Editing a minibinder against RadB

The target is the DNA repair and recombination protein RadB from Methanococcus maripaludis.

Target sequence: MLEELLNGNIEKKTITQIYGPPGVGKTNICILSMLKAIENGKNVVYIDTEGSLSIERIKQLSEQDSDELLKSIIIYEPSSFEEQSEALEKIFFLENIGLIVIDGIVSLYRLELCDNINENTKLNRMLGKQISNLLKVARMKNSGILITNQVKDSINGIEPAGGRLLEYWSKSIIKLEKTESIRKLTLEKHRHAKEGENLRFRIVQNGLEIINKSYQ

Starting binder: MEVKQFILDEDDQKIFALVHDDNGKPLFARAKVEHLEDLQTLDDAQAFLEEKKREGEISIIPLVDR

Predicted complex (target, then binder):
């Protein structure tokens, strides 16, 4: 399972979530997943909420002509949680989509949380609607969904039901950690697979290099 | 403008549509809808969105930025 993820294979019609600290490799996995979908003749949507996507890194990871490759990548850069909702609505009208990436799915949501419980309830309803729309469009288009998050546990009483909602609707939740140059993927949740599997890798110039595979 | 597809959102009482401008450029249109049951066909959506455009009660933006 984790080897398929590092090869850019994303399960279709369900949500795959990866989470971890900045610089741990989340965006590299997103790019590899996009490249795999494009290799399979599909277009991809990338919703970049954190400014993490680099054309230079796409070129480093790609073996194709990068100008032709970029024609298959549709990028939305929303600046508000409402604009993120709008980007998801636009996907219904896009053709030949094999993968939808949301890099930082709750980043804008968290920035807009406030002390007003009515406004936070509205934001939580919007998050639920986005998840519903993601699943609908992925089923319609037979596409994968890959979402990223910096922290799994953001519910220190300040980040309410948003985390639980994402956890419930994500079929796979994968933790990404780093120690110096080594990264570790851990399968924390899968609805139909044994949890606790892990894999170590390095980020290299042209991809990800698997070091070893562990099983607990 | 020519409406090519539309989706009704009952929860938020709105319509979103793929529309083409006079040059065939794909645009994304959004408007509020009070009576969703009145919008059954492309012709219904076409007439509705043209009325909303005349009233200035429509958002029309590019479907993709590029």
């Amino acid at each position: 399972m984790l080897e398929e993820l590092l090869n850019g294979n994303i399960e279709k019609k369900t949500i795959t979530q990866i989470y971890g600290p900045p610089g741990v490799g989340k965006t590299n996995i997103c790019i590899l997943s996009m490249l795999k979908a494009i290799e399979n003749g599909k277009n991809v949507v990338y919703i970049d909420t954190e400014g993490s996507l680099s054309i230079e890194r796409i070129k480093q990871l790609s073996e194709q002509d990068s100008d032709e490759l970029l024609k298959s990548i549709i990028i939305y850069e929303p600046s508000s949680f409402e604009e993120q909702s709008e980007a998801l609505e636009k996907i219904f009208f896009l053709e030949n989509i094999g993968l939808i990436v949301i890099d930082g799915i709750v980043s804008l949501y968290r920035l807009e949380l406030c002390d007003n419980i009515n406004e936070n309830t509205k934001l939580n309803r919007m998050l639920g609607k986005q998840i519903s729309n993601l699943l609908k469009v992925a089923r319609m288009k037979n596409s994968g969904i890959l979402i990223t998050n910096q922290v799994k546990d953001s519910i220190n009483g300040i980040e309410p039901a948003g985390g639980r909602l994402l956890e419930y609707w994500s079929k796979s939740i994968i933790k990404l950690e780093k120690t110096e140059s080594i990264r570790k993927l851990t399968l924390e949740k899968h609805r139909h697979a044994k949890e606790g599997e892990n894999l170590r890798f390095r980020i290299v110039q042209n991809g990800l290099e698997i070091i070893n595979k562990s099983y607990q | 403008m020519e409406v090519k597809q539309f989706i009704l959102d009952e929860d938020d009482q709105k319509i979103f549509a793929l529309v083409h401008d006079d040059n065939g450029k794909p645009l994304f249109a959004r408007a509020k809808v009070e009576h969703l049951e009145d919008l059954q066909t492309l012709d219904d959506a076409q007439a509705f969105l043209e009325e909303k455009k005349r009233e200035g009660e429509i958002s029309i933006i590019p479907l993709v930025d590029r």

All structures and binding effects described here are computed predictions; none has been measured.

1. I7→V is expected to make little difference to binding, so the starting design remains the parent, the design on which edits are made. In the binder's first strand, isoleucine rests against F92 and F93 of a target helix. The shorter valine reaches only F93, and binder D12 loses its salt bridge to target K129, apparently at little cost.

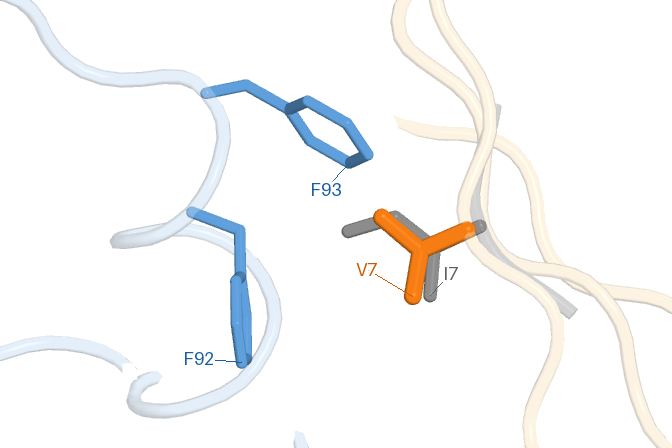
I7→V beside target F92 and F93, with the old side chain gray, the new one orange and target residues blue. The close-ups each come from a single predicted structure, whose polar contacts are dashed; the discussion ignores those that don't recur across predictions.

2. A17→K + V64→W is expected to hurt badly. In the parent, A17 on the second strand only grazes target F93, while loop residue V64 lies against target I74. The mutant cannot be placed reliably on RadB, so its contacts offer no explanation, and neither the added charge nor the added bulk can be singled out.

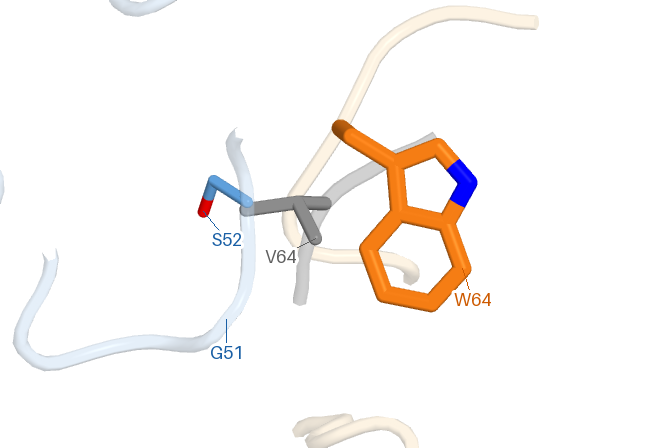
V64→W with target G51 and S52, the old binder superimposed on the new pose.

3. I7→K is expected to help slightly, and this mutant becomes the parent. Lysine gives up target F93 but stays against F92 and forms a salt bridge with E89. Its hydrocarbon stem and charged tip plausibly suit a spot where aromatic and acidic residues meet. Lost salt bridges, from binder D11, K14 and R30 to target K129, E89 and E82 respectively, may limit the gain.

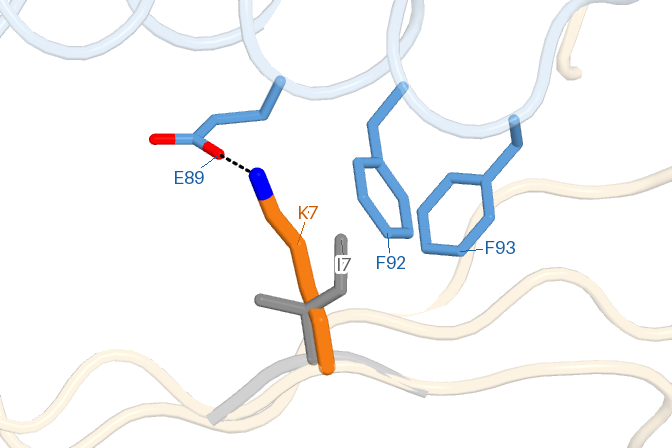
I7→K alongside target E89, F92 and F93.

4. Q5→M is expected to hurt and is dropped. Glutamine on the first strand touches target F93; methionine touches both F92 and F93, and binder K7 now reaches F93 too. More nonpolar contact with aromatic rings would ordinarily look attractive, so the contacts do not explain this setback.

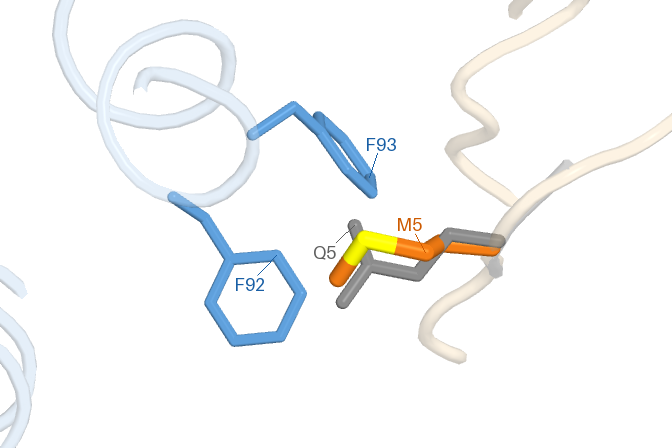
Q5→M next to target F92 and F93.

5. L63→P is expected to hurt severely, and the parent stays. This loop leucine nestles against target K90, F93 and L94 and makes a backbone hydrogen bond to target Y76. Proline keeps only a faint contact with K90, and binder K7 loses its bridge to target E89 as other salt bridges form. Proline has less reach, restricts the backbone and lacks an amide hydrogen, which could account for losing both the packing and the hydrogen bond.

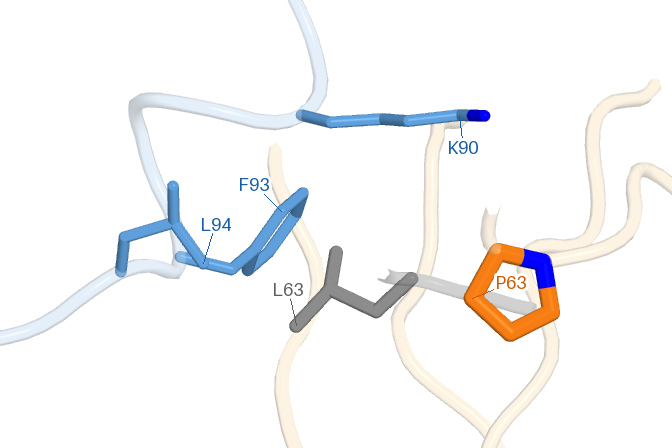
L63→P with target K90, F93 and L94.

6. L18→F + L63→M is expected to hurt a great deal and is discarded. Both parent leucines, L18 in the second strand and L63 in the loop, lean on target F93. Although the replacements are hydrophobic, no trustworthy bound arrangement emerges. Shape may therefore matter around F93, though either edit could be responsible.

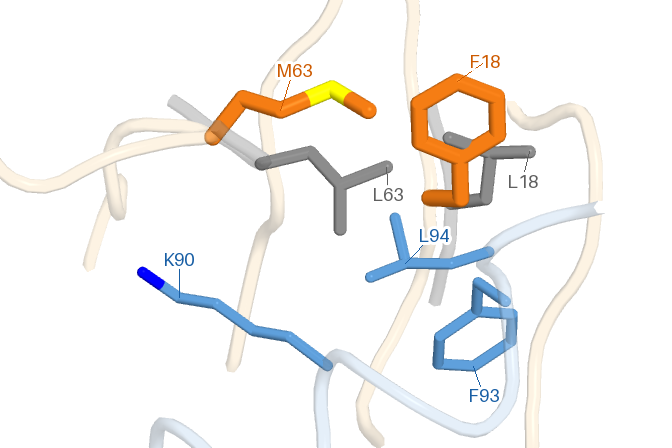
L18→F and L63→M near target K90, F93 and L94.

7. With Q5→R + R30→K, no real change is expected, and the parent is retained. Arginine at position 5 touches target F93 as glutamine does, and lysine in the third strand preserves the salt bridge to target E86. Each replacement seems to take over the old job. A new contact between binder R66 and target K71 brings no evident benefit.

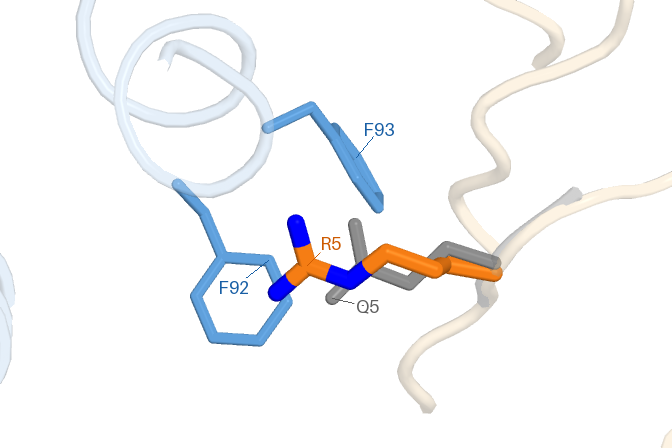
Q5→R beside target F92 and F93.

8. D11→E + F28→W is expected to hurt, so neither edit is kept. The longer acid at loop position 11 turns a marginal contact with target K129 into a salt bridge. On the third strand, F28 spans target E86, E89, K90 and F93, whereas tryptophan loses E89. The larger ring may fit the helix less well, but its effect is not isolated.

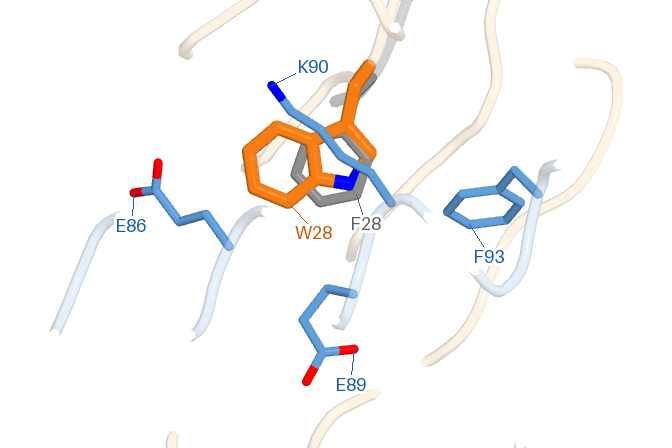
F28→W with target E86, E89, K90 and F93.

9. D12→W + P62→R is expected to hurt heavily and is set aside. Tryptophan trades the loop's salt bridge with target K129 for contacts with E82, S85 and M126, including a hydrogen bond to S85. In the fourth strand, arginine loses proline's backbone hydrogen bond to target K90. Binder D9 also loses its bridge to K129, and binder F16 its contact with target F93, suggesting that the new contacts come at the expense of the established interface.

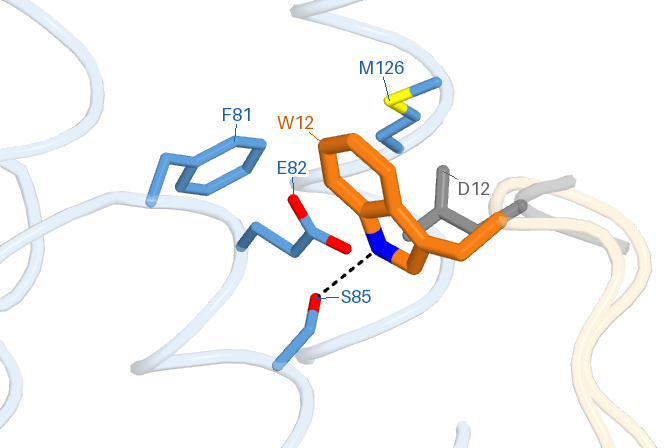
D12→W with target F81, E82, S85 and M126, the old binder superimposed on the new pose.

10. F16→V is expected to be roughly neutral, leaving the parent in place. On the second strand, phenylalanine covers target E89 and F93, while valine retains only F93. Binder K14 replaces K7 as the partner of E89, K7 lies near the similarly charged target K136, and binder R30 regains target E82. These shifts may cancel out.

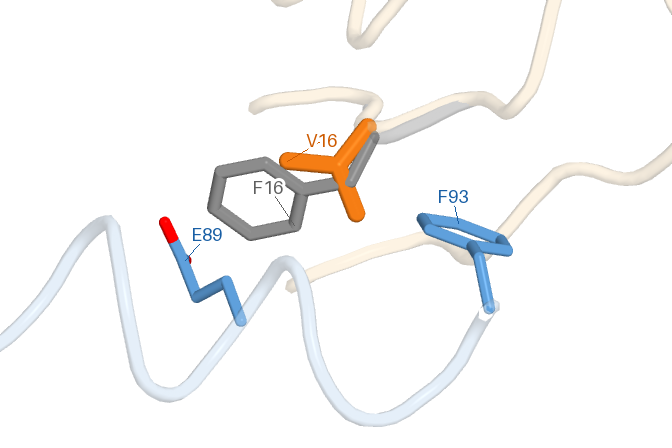
F16→V next to target E89 and F93.

11. Q5→R + F16→Y is expected neither to help nor to hurt, and is not carried forward. Arginine keeps the contact with target F93, and tyrosine lies across E89 and F93 as phenylalanine does. Binder K7 gains F93, but the interface is otherwise much the same.

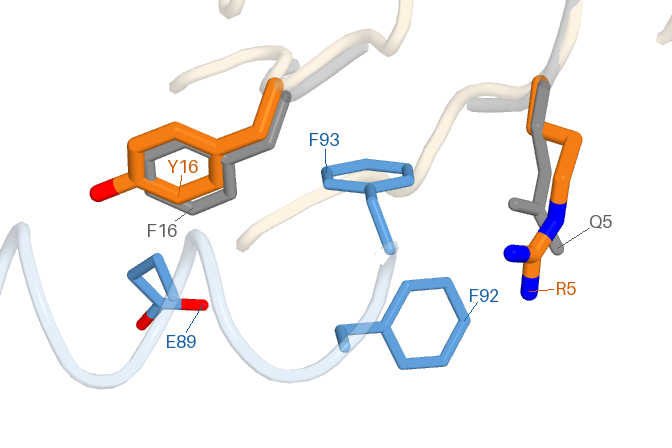
Q5→R and F16→Y alongside target E89, F92 and F93.

12. For F16→Y alone, predicted binding stays about level, and the parent stands. The ring still meets target E89 and F93, and the added hydroxyl shows no new hydrogen bond to RadB. Binder K7 picks up F93 and binder R66 pairs with target E77, without a clear return.

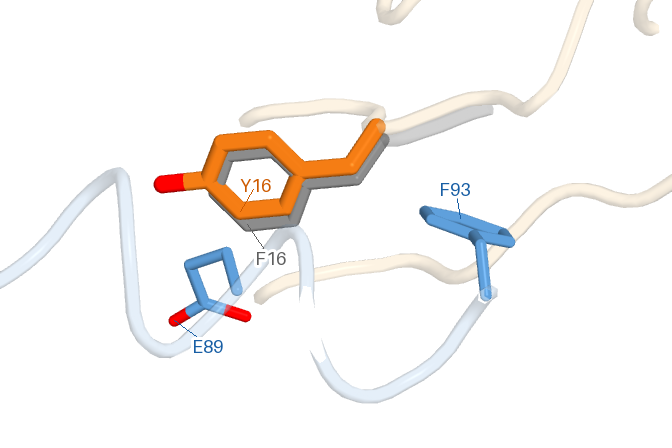
F16→Y with target E89 and F93.

13. L18→W + L63→E is expected to hurt greatly and is abandoned. The parent's leucines both contact target F93, with L63 also against K90 and L94, but the mutant has no dependable placement. A bulky ring could crowd this patch, and burying an acid there would be costly. Both explanations are inferences, and the pair cannot separate them.

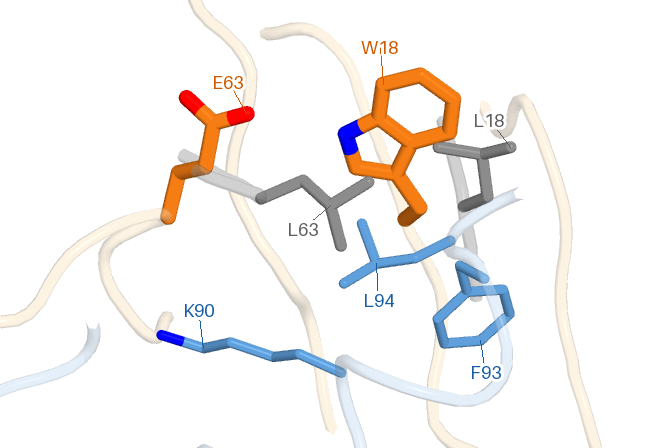
L18→W and L63→E near target K90, F93 and L94.

14. R30→K + D65→N is expected to help, giving a new parent. Lysine maintains the salt bridge to target E86. Loop residue 65 remains peripheral, brushing target I75 and Y76 instead of I75 and K90, while binder K7 gains target F93. Since R30→K appears in the neutral mutant 7, removing the charge at 65 is a tempting explanation, but neither edit is tested alone and the contacts say little.

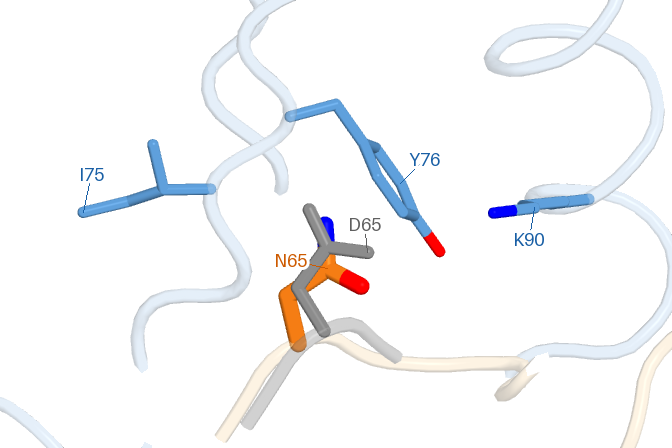
D65→N beside target I75, Y76 and K90.

15. On this parent, F16→Y is expected to have no appreciable effect and is not adopted. Tyrosine preserves the contacts with target E89 and F93, although binder K7 slips off F93 and binder P62 loses its backbone hydrogen bond to target K90. Position 16 seems to accept either ring in both backgrounds.

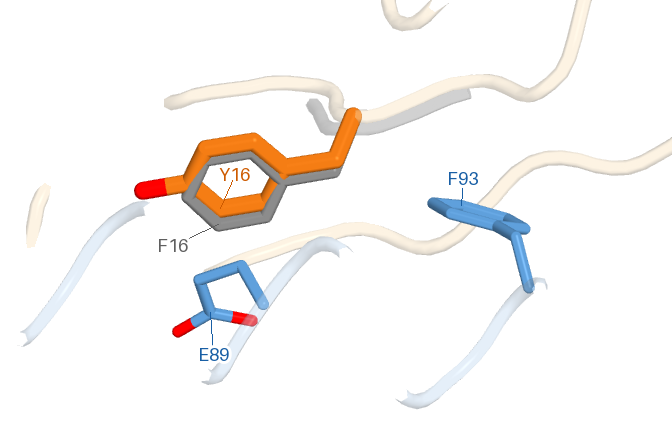
F16→Y alongside target E89 and F93.

16. K7→R + V64→I is expected to help a little, and both edits are kept. Arginine retains the bridge to target E89 and the contacts with F92 and F93, despite approaching the positive target K136. Isoleucine stays on target I74 and extends to L94, while binder P62 loses its hydrogen bond to target K90. Wider hydrophobic coverage may contribute, but the gain belongs to the pair.

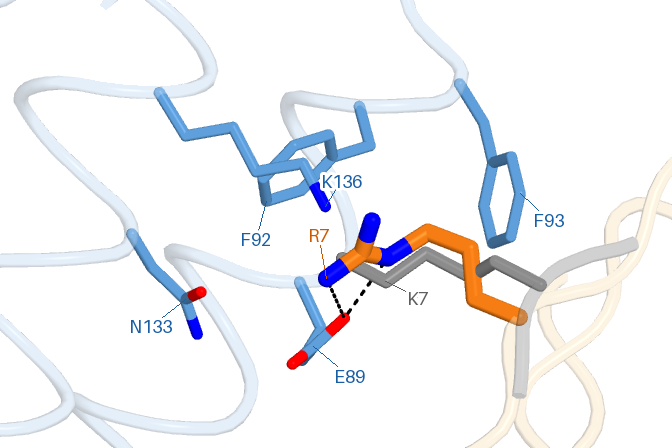
K7→R with target E89, F92, F93, N133 and K136.

Mutant 16 is the best design overall, carrying I7→R + R30→K + V64→I + D65→N relative to the start. Together these edits are expected to help greatly, and the interface is predicted with confidence.

Final binder: MEVKQFRLDEDDQKIFALVHDDNGKPLFAKAKVEHLEDLQTLDDAQAFLEEKKREGEISIIPLINR

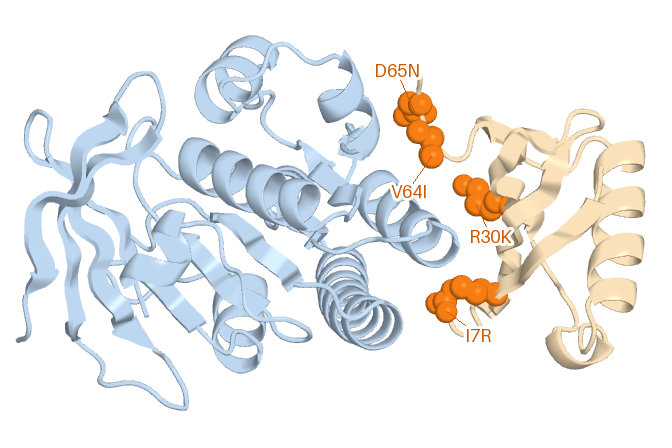
The final complex, with RadB pale blue, the binder pale orange and side chains that differ from the start as orange spheres.

The predictions favor a binder that surrounds target F93 and its neighbors with well-fitted hydrophobic side chains. Binder F16, L18, F28 and L63 converge on that ring, while I61 rests on target K90 and I64 covers target I74 and L94. The case for leucine is clearest at 63, which also makes the backbone hydrogen bond to target Y76. Keeping L18 and F28 looks prudent, though that evidence comes from paired edits. Position 16 is more forgiving, accepting valine or tyrosine.

Around this core, the predictions favor complementary charges: a long, positive side chain at binder position 7 that reaches target E89 while lying against F92, lysine or arginine at 30 for target E86, and the acids at 9 and 12 facing target K129. Neutral asparagine at binder position 65 is favored in combination with K30, and position 5 does better with glutamine than with methionine.

The changes to avoid are proline at binder position 63, joint replacement of L18 and L63, and the tryptophan-bearing pairs tried here, all of which are expected to hurt. Extra contacts alone are a poor guide: the edits that improve predicted binding adjust the rim and leave the central hydrophobic residues in place.